User: The target is a DUF493 domain-containing protein from Deltaproteobacteria.

Target sequence: MYNINGVIVANEKIRHLRYEPLRRRLNEIPYWPHRYLHKVIGKSGELFEKSIADLEVKFPNMKRTQFGKSRNGTYISITFELQADHVDEIISLWLASEEIEDCVKIL

Starting nanobody, numbered sequentially like the target: QVQLQESGGGLVAAGGSLRLSCAASGNIFSIFLMGWYRQAPGKERELVASIYSDGTAYYADSVKGRFTISRDNAKNTVYLAMASLKPEDTAVYYCAADEYGAGAGGRMYEDFVDYWGQGTQVTVSS

Computed backbone of the complex, before any changes:
Amino acid sequence: MYNINGVIVANEKIRHLRYEPLRRRLNEIPYWPHRYLHKVIGKSGELFEKSIADLEVKFPNMKRTQFGKSRNGTYISITFELQADHVDEIISLWLASEEIEDCVKIL
Amino acid sequence: QVQLQESGGGLVAAGGSLRLSCAASGNIFSIFLMGWYRQAPGKERELVASIYSDGTAYYADSVKGRFTISRDNAKNTVYLAMASLKPEDTAVYYCAADEYGAGAGGRMYEDFVDYWGQGTQVTVSS
């Protein structure tokens, strides 16, 4: 895929760079593989749920470990556990999570 | 804990310019997204602009072309340059920071903002 002047390609490089502070923190982990907890919060609905299912296809070794709802049911949270083999796998999870529709927060 | 300090608000004539600053301090190395909200009297707080650590910016439609958000990562400071100001821009402007990104395009969600500044008043007279 391409676009005019390579904007999509540039955005992918910029997105990788935005997670460099997270990469530095993760590089301090002394033992691998590491049990990484990843939490996503989104608006309750089909778009969010479909996006979560799609994410799980991309990360088949990732498991849901917790589910929560906000006070009025408007938002739901899902906590995943990923047994990550290295930092790049976690960064890839964060990048893929940016594609989640109706996502309001990633932790 | 992260602290946000706004400055640069004030009174300005319509058509004028102001530049807001927000300096972040404390445990700031995981701040990915910073931005500005505003709240006019009797209105809900609204996102004005936000910017990732990599410089990618989002703007509300009401301010596109007039406001510019920028970020100096060495100073951990975000700026909002406001030009062609209108009375409708009168509001308290709040700096906001989010430790981890959410949603495509740099959109922040008020209920999930991690840190808020105290706010700075911008008043645009006609």

All structures and binding effects here are computed, with no binder made or measured.

In round 1, which way do F32Y, D54W, G101Y and D111E move binding?

Expert: Predicted binding improves, making this the current lead. In CDR3, Tyr101 packs on target Val104 and Lys105 and hydrogen-bonds to the Cys103 backbone, where glycine made only glancing contacts. The longer Glu111 reaches a hydrogen bond with target Tyr75. In CDR2, Trp54 still packs on target Arg18 but gives up a salt bridge, while CDR1's Tyr32 keeps only target Tyr19 of phenylalanine's three partners. No mutation can be credited individually.

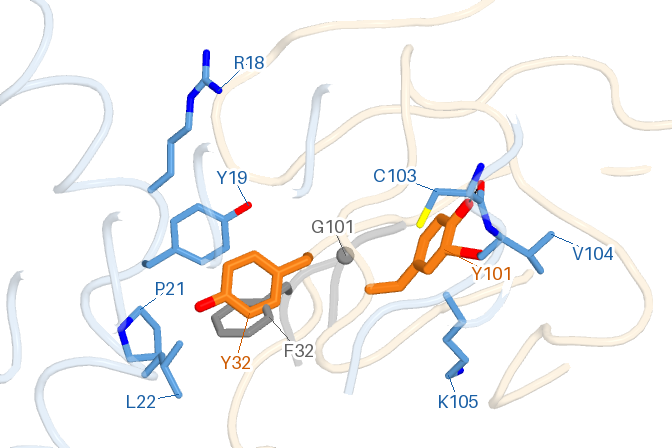
G101Y and F32Y near target Tyr19, Val104 and Lys105, with old side chains gray, new ones orange and target residues blue. In every panel, a dashed line is a polar contact in that particular model; the description keeps to bonds found in a majority of the models.

User: How do F29G, A102F and E111A affect the bound state?

Expert: It is predicted to be greatly destabilised, with no reliable placement of the binder. The mutations remove Phe29's packing on target Pro21, Leu22 and Arg25 and Glu111's hydrogen bond, and add bulk beside target Tyr19. Any could be responsible.

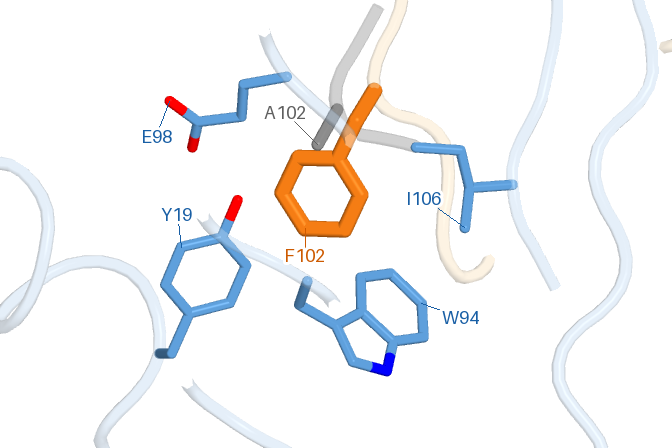
A102F near target Tyr19 and Trp94.

User: What's the verdict on Y101D?

Expert: Unfavorable: weaker predicted binding. Aspartate still touches target Lys105 but loses the Val104 packing and Cys103 hydrogen bond. A negative charge apparently cannot replace the ring's reach.

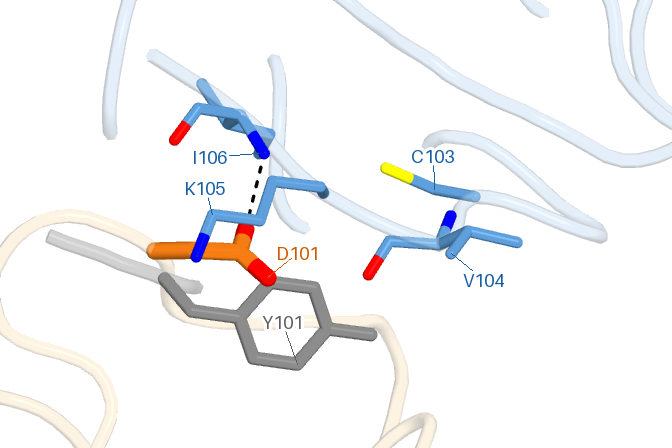
Y101D near target Cys103, Val104 and Lys105.

User: Which way does binding go with F29Q, W54Y and Y109F?

Expert: Predicted binding deteriorates sharply, leaving the pose uncertain. Three aromatic contacts change together: Phe29 on the target's Pro21–Arg25 stretch, Trp54 on target Arg18, and CDR3's Tyr109 on target Lys43 and Val104.

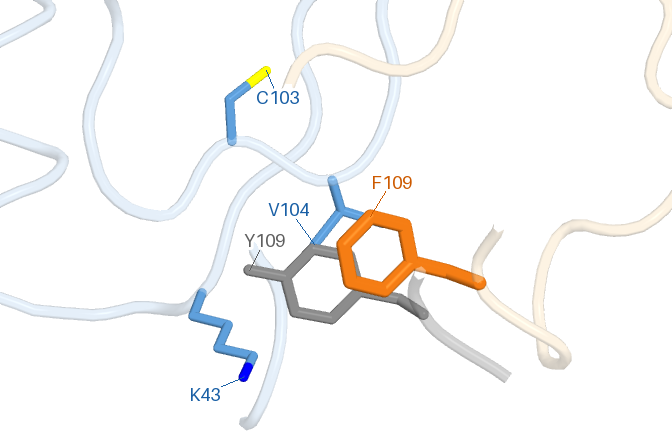
Y109F near target Lys43 and Val104.

User: What does W54Y alone do to the bound state?

Expert: The modelled complex is severely destabilised and has no dependable pose, so this mutation could account for the previous round. Tyrosine may offer target Arg18 too little, having neither tryptophan's broad face nor the original aspartate's charge.

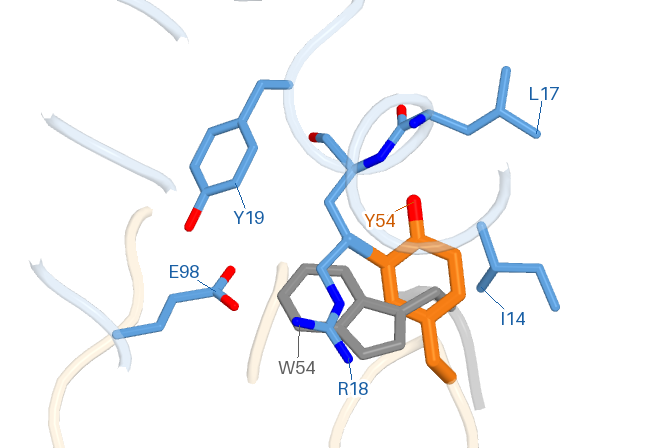
W54Y near target Arg18 and Tyr19.

User: What's the verdict on Y32W, D98K and F112K?

Expert: Strongly unfavorable: much weaker predicted binding, without a credible arrangement. CDR3's Phe112 had packed on target Ile41, Tyr75, Val104 and Lys105, with a backbone hydrogen bond to Lys105. Both new lysines may be repelled there, and Trp32 may crowd target Tyr19, but these effects are inseparable.

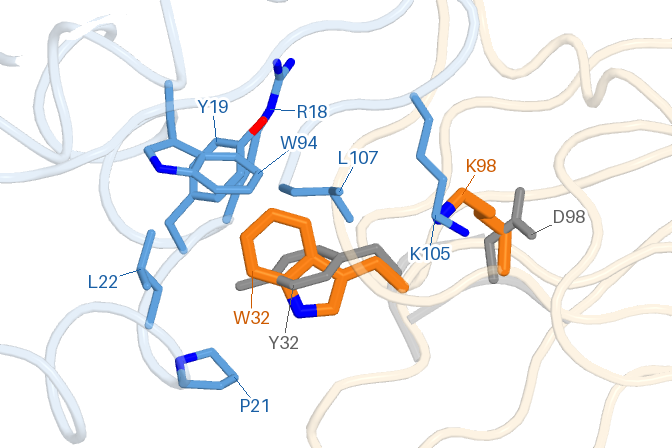
Y32W and D98K, laid onto the earlier design's pose, near target Tyr19 and Lys105.

User: In which direction do F29L, E99D and F112W shift binding?

Expert: Downward, in the prediction. Trp112 keeps all of phenylalanine's contacts, and binder position 99 has no lasting contact either way. Leu29 only grazes target Pro21, losing Leu22 and Arg25, which is a plausible but unisolated cause.

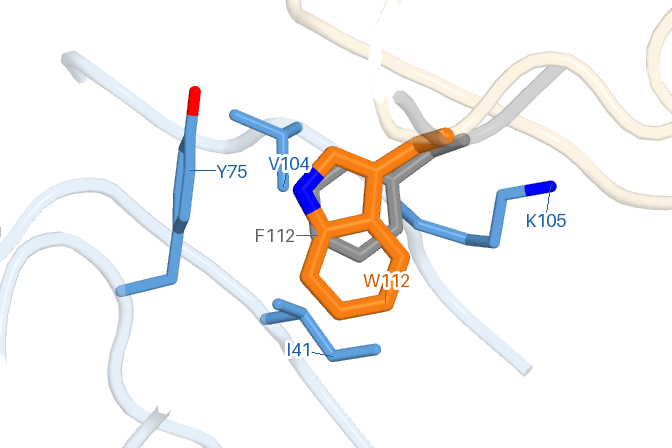
F112W near target Ile41, Tyr75, Val104 and Lys105.

User: How does G103Y affect the bound state?

Expert: It is predicted to be destabilised. This CDR3 glycine only brushed target Cys103, whereas tyrosine packs on target Glu98. Binder Tyr32 also gains a hydrogen bond to the target's Arg18 backbone, but Glu111 loses its bond to target Tyr75. The added bulk may displace the loop.

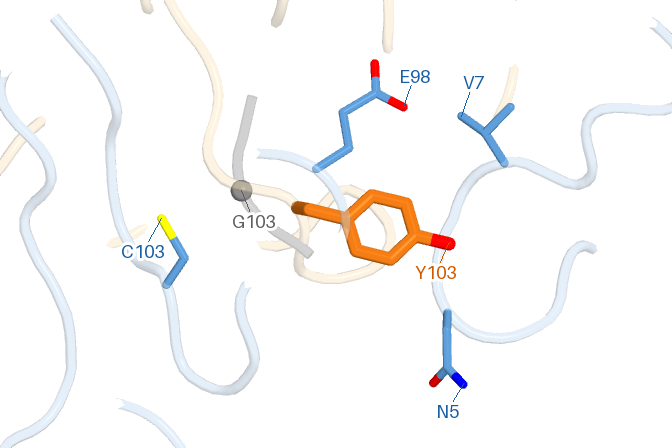
G103Y near target Glu98 and Cys103.

User: What's the verdict on F112L?

Expert: Very unfavorable: predicted binding is far weaker, and the binder's position becomes unclear. Leucine is hydrophobic too, so the target patch around Ile41, Tyr75 and Val104 probably needs a broad, flat ring.

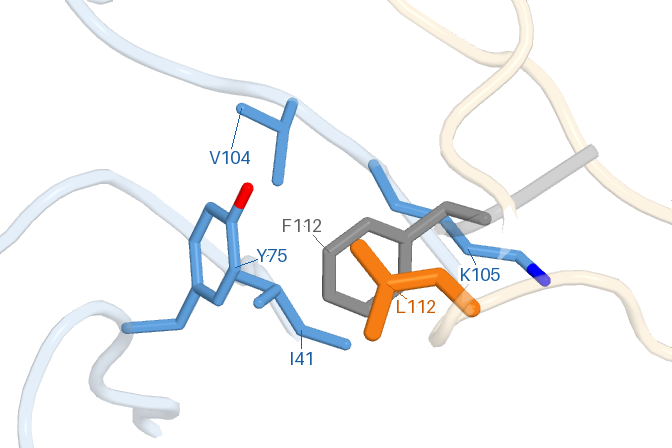
F112L near target Ile41, Tyr75 and Val104.

User: Where do F29D, W54D, E111A and F112G take binding?

Expert: Steeply downward in the model, with no trustworthy pose. Three packing rings and the hydrogen bond to target Tyr75 go at once. Restoring Asp54, once salt-bridged to target Arg18, does not rescue the combination.

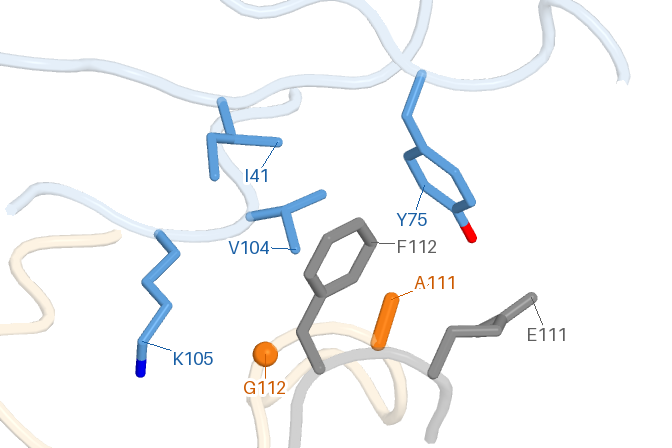
F112G and E111A near target Ile41 and Tyr75.

User: What happens to the bound state with F29S, D98Q and Y100G?

Expert: It is predicted to be stabilised, and this becomes the current lead. Ser29 trades ring packing for a hydrogen bond to target Arg25, which loses its bond to binder Tyr100. Gly100 just skims target Trp94 and Ile106. Gln98 hydrogen-bonds to the target's Val104 backbone, where aspartate had only grazed Lys105. Better-placed polar contacts may outweigh two lost rings, though each mutation's share is unknown.

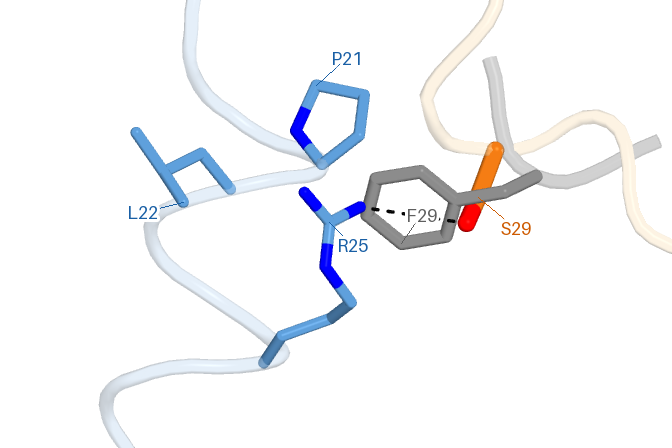
F29S near target Pro21, Leu22 and Arg25.

User: What's the verdict on F112L in this new lead?

Expert: Again much weaker predicted binding, with no convincing pose. Phe112 covers the same target patch as before, and its ring seems to matter in both backgrounds.

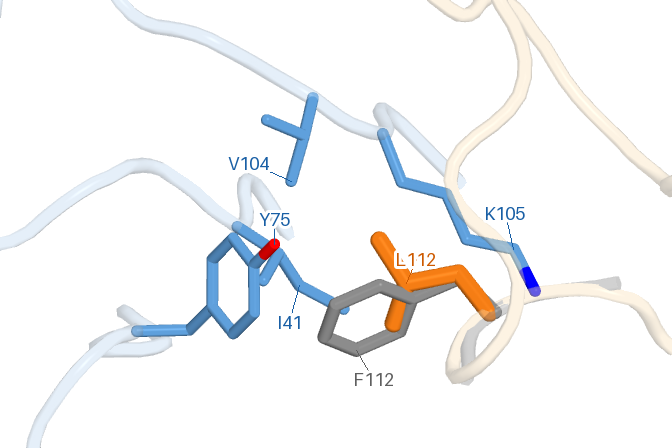
F112L near target Ile41, Tyr75, Val104 and Lys105.

User: Which way do A102W, A104G, Y109I and E111F move binding?

Expert: Predicted binding deteriorates badly, and placement is unresolved. Tryptophan may not fit where Ala102 skirted target Cys103, Val104 and Lys105. Tyr109 and Glu111, both against target Tyr75, also change, while Ala104 had no regular partner. The cause remains open.

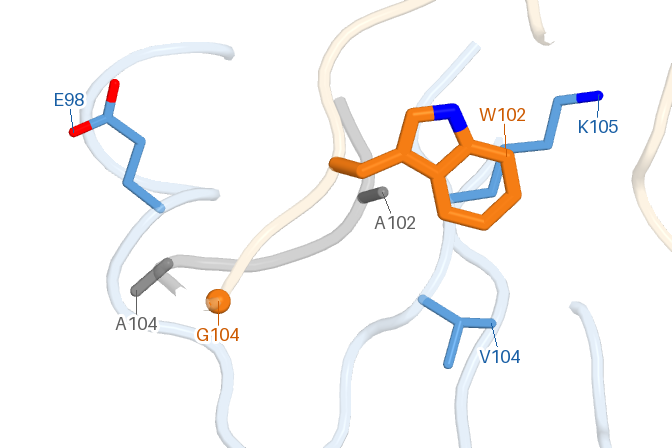
A102W and A104G near target Glu98, Val104 and Lys105.

User: How do S29F, Y32D, G100H and G103Y affect the bound state?

Expert: It is heavily destabilised in the prediction, with no well-defined pose. The binder gives up Ser29's hydrogen bond to target Arg25 and Tyr32's ring against target Tyr19. Two CDR3 glycines also gain bulk, including G103Y, already unfavorable alone.

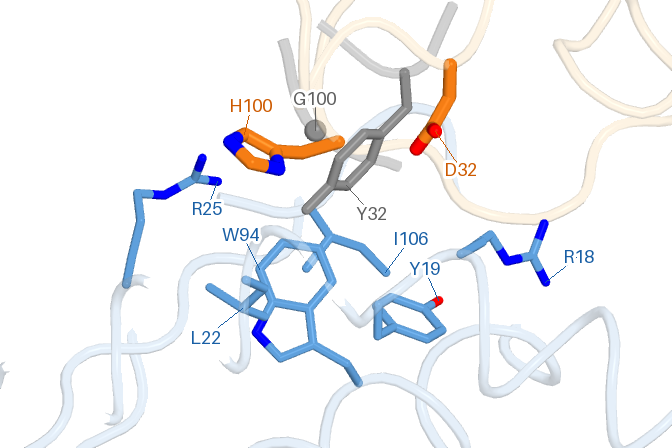
G100H and Y32D near target Tyr19, Trp94 and Ile106.

User: What's the verdict on L33I?

Expert: Favorable: stronger predicted binding, so it joins the current lead. Neither side chain at this CDR1 position keeps contact with the target, but binder Trp54 now also packs on target Tyr19. Isoleucine's branching may reposition neighbouring loops, though the contacts don't establish how.

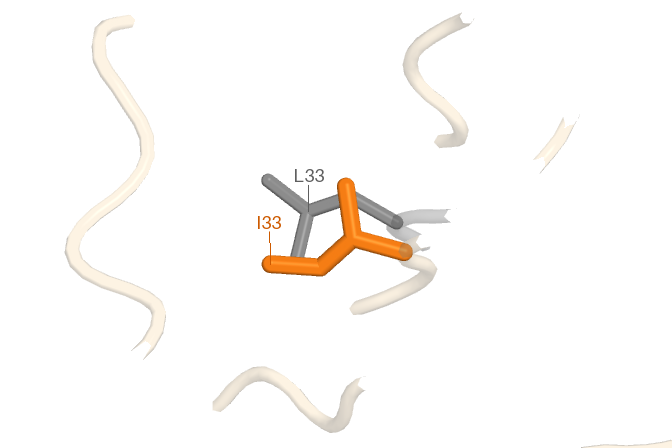
L33I, with no target residue close enough to draw.

User: In which direction does Q98N shift binding?

Expert: Sharply downward, by prediction. Asparagine has the same amide but is one carbon shorter, apparently too short to hydrogen-bond to the target's Val104 backbone. Binder Trp54 also loses its packing on target Tyr19, and Phe112 its packing on target Lys105.

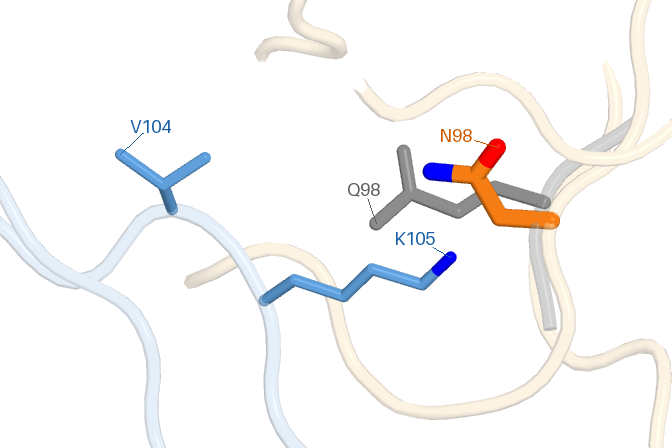
Q98N near target Val104 and Lys105.

User: What does Y109R do to the bound state?

Expert: It is essentially unaltered in the model, so the current lead keeps tyrosine. Arginine still packs on target Val104 but loses the hydrogen bond and packing with target Lys43, suggesting those contacts add little.

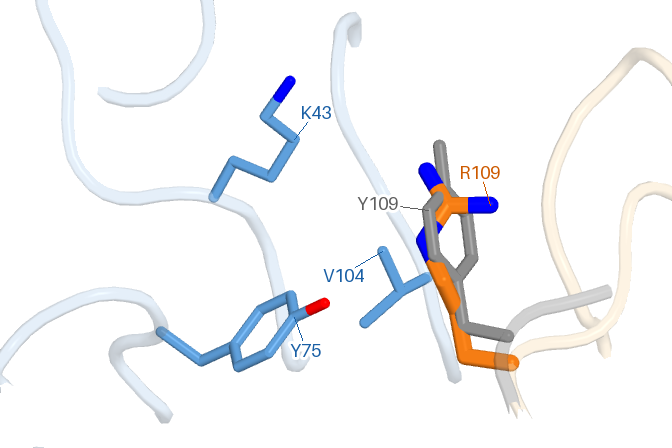
Y109R near target Lys43 and Val104.

User: What's the verdict on Y101F, G103F, Y109G and F112Y?

Expert: Strongly unfavorable: far weaker predicted binding and no settled pose. In the current lead, Tyr101 packs on target Trp94, Glu98, Cys103 and Ile106, with a backbone hydrogen bond to Ile106. The variant removes its hydroxyl, adds one to Phe112, enlarges Gly103 and strips Tyr109's side chain, so no single culprit emerges.

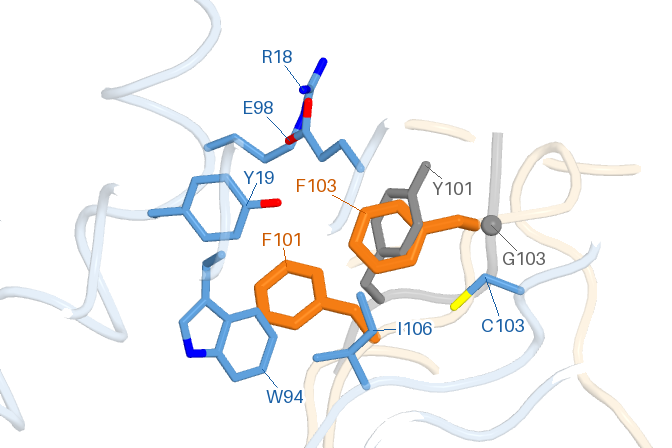
Y101F and G103F near target Trp94, Glu98 and Ile106.

User: Which design is best overall, and what does this target want?

Expert: The round 15 design, predicted to bind far better than the start and in a confident pose. It carries F29S, F32Y, L33I, D54W, D98Q, Y100G, G101Y and D111E.

Final sequence: QVQLQESGGGLVAAGGSLRLSCAASGNISSIYIMGWYRQAPGKERELVASIYSWGTAYYADSVKGRFTISRDNAKNTVYLAMASLKPEDTAVYYCAAQEGYAGAGGRMYEEFVDYWGQGTQVTVSS

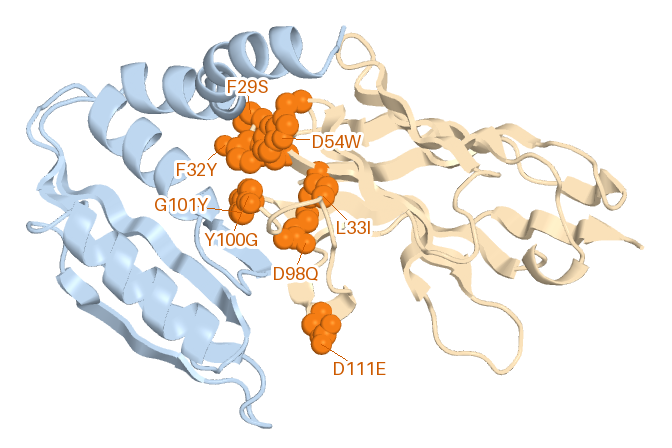
The final complex, with target pale blue, binder pale orange and side chains differing from the start as orange spheres.

The predictions favor a CDR3 that grips the target's Val104–Ile106 strand with rings and hydrogen bonds to its backbone. That means Phe112 over target Ile41, Tyr75 and Val104, Tyr101 against target Trp94 and Ile106, and Gln98 long enough to reach the Val104 backbone. Binder Glu111 hydrogen-bonds to target Tyr75, and Asp114 forms a salt bridge with target Lys105.

At the target's Arg18–Arg25 helix, they favor Trp54 on Arg18 and Tyr19, with Ile33 helping indirectly. Binder Tyr32 packs on target Tyr19 and Trp94, and Ser29 hydrogen-bonds to target Arg25, though neither was introduced alone.

Binder position 109 tolerates tyrosine or arginine. The predictions argue against leucine at 112, tyrosine at 54, asparagine at 98, aspartate at 101 and a bulky ring at 103: even conservative swaps can be costly when they reduce a side chain's reach or surface.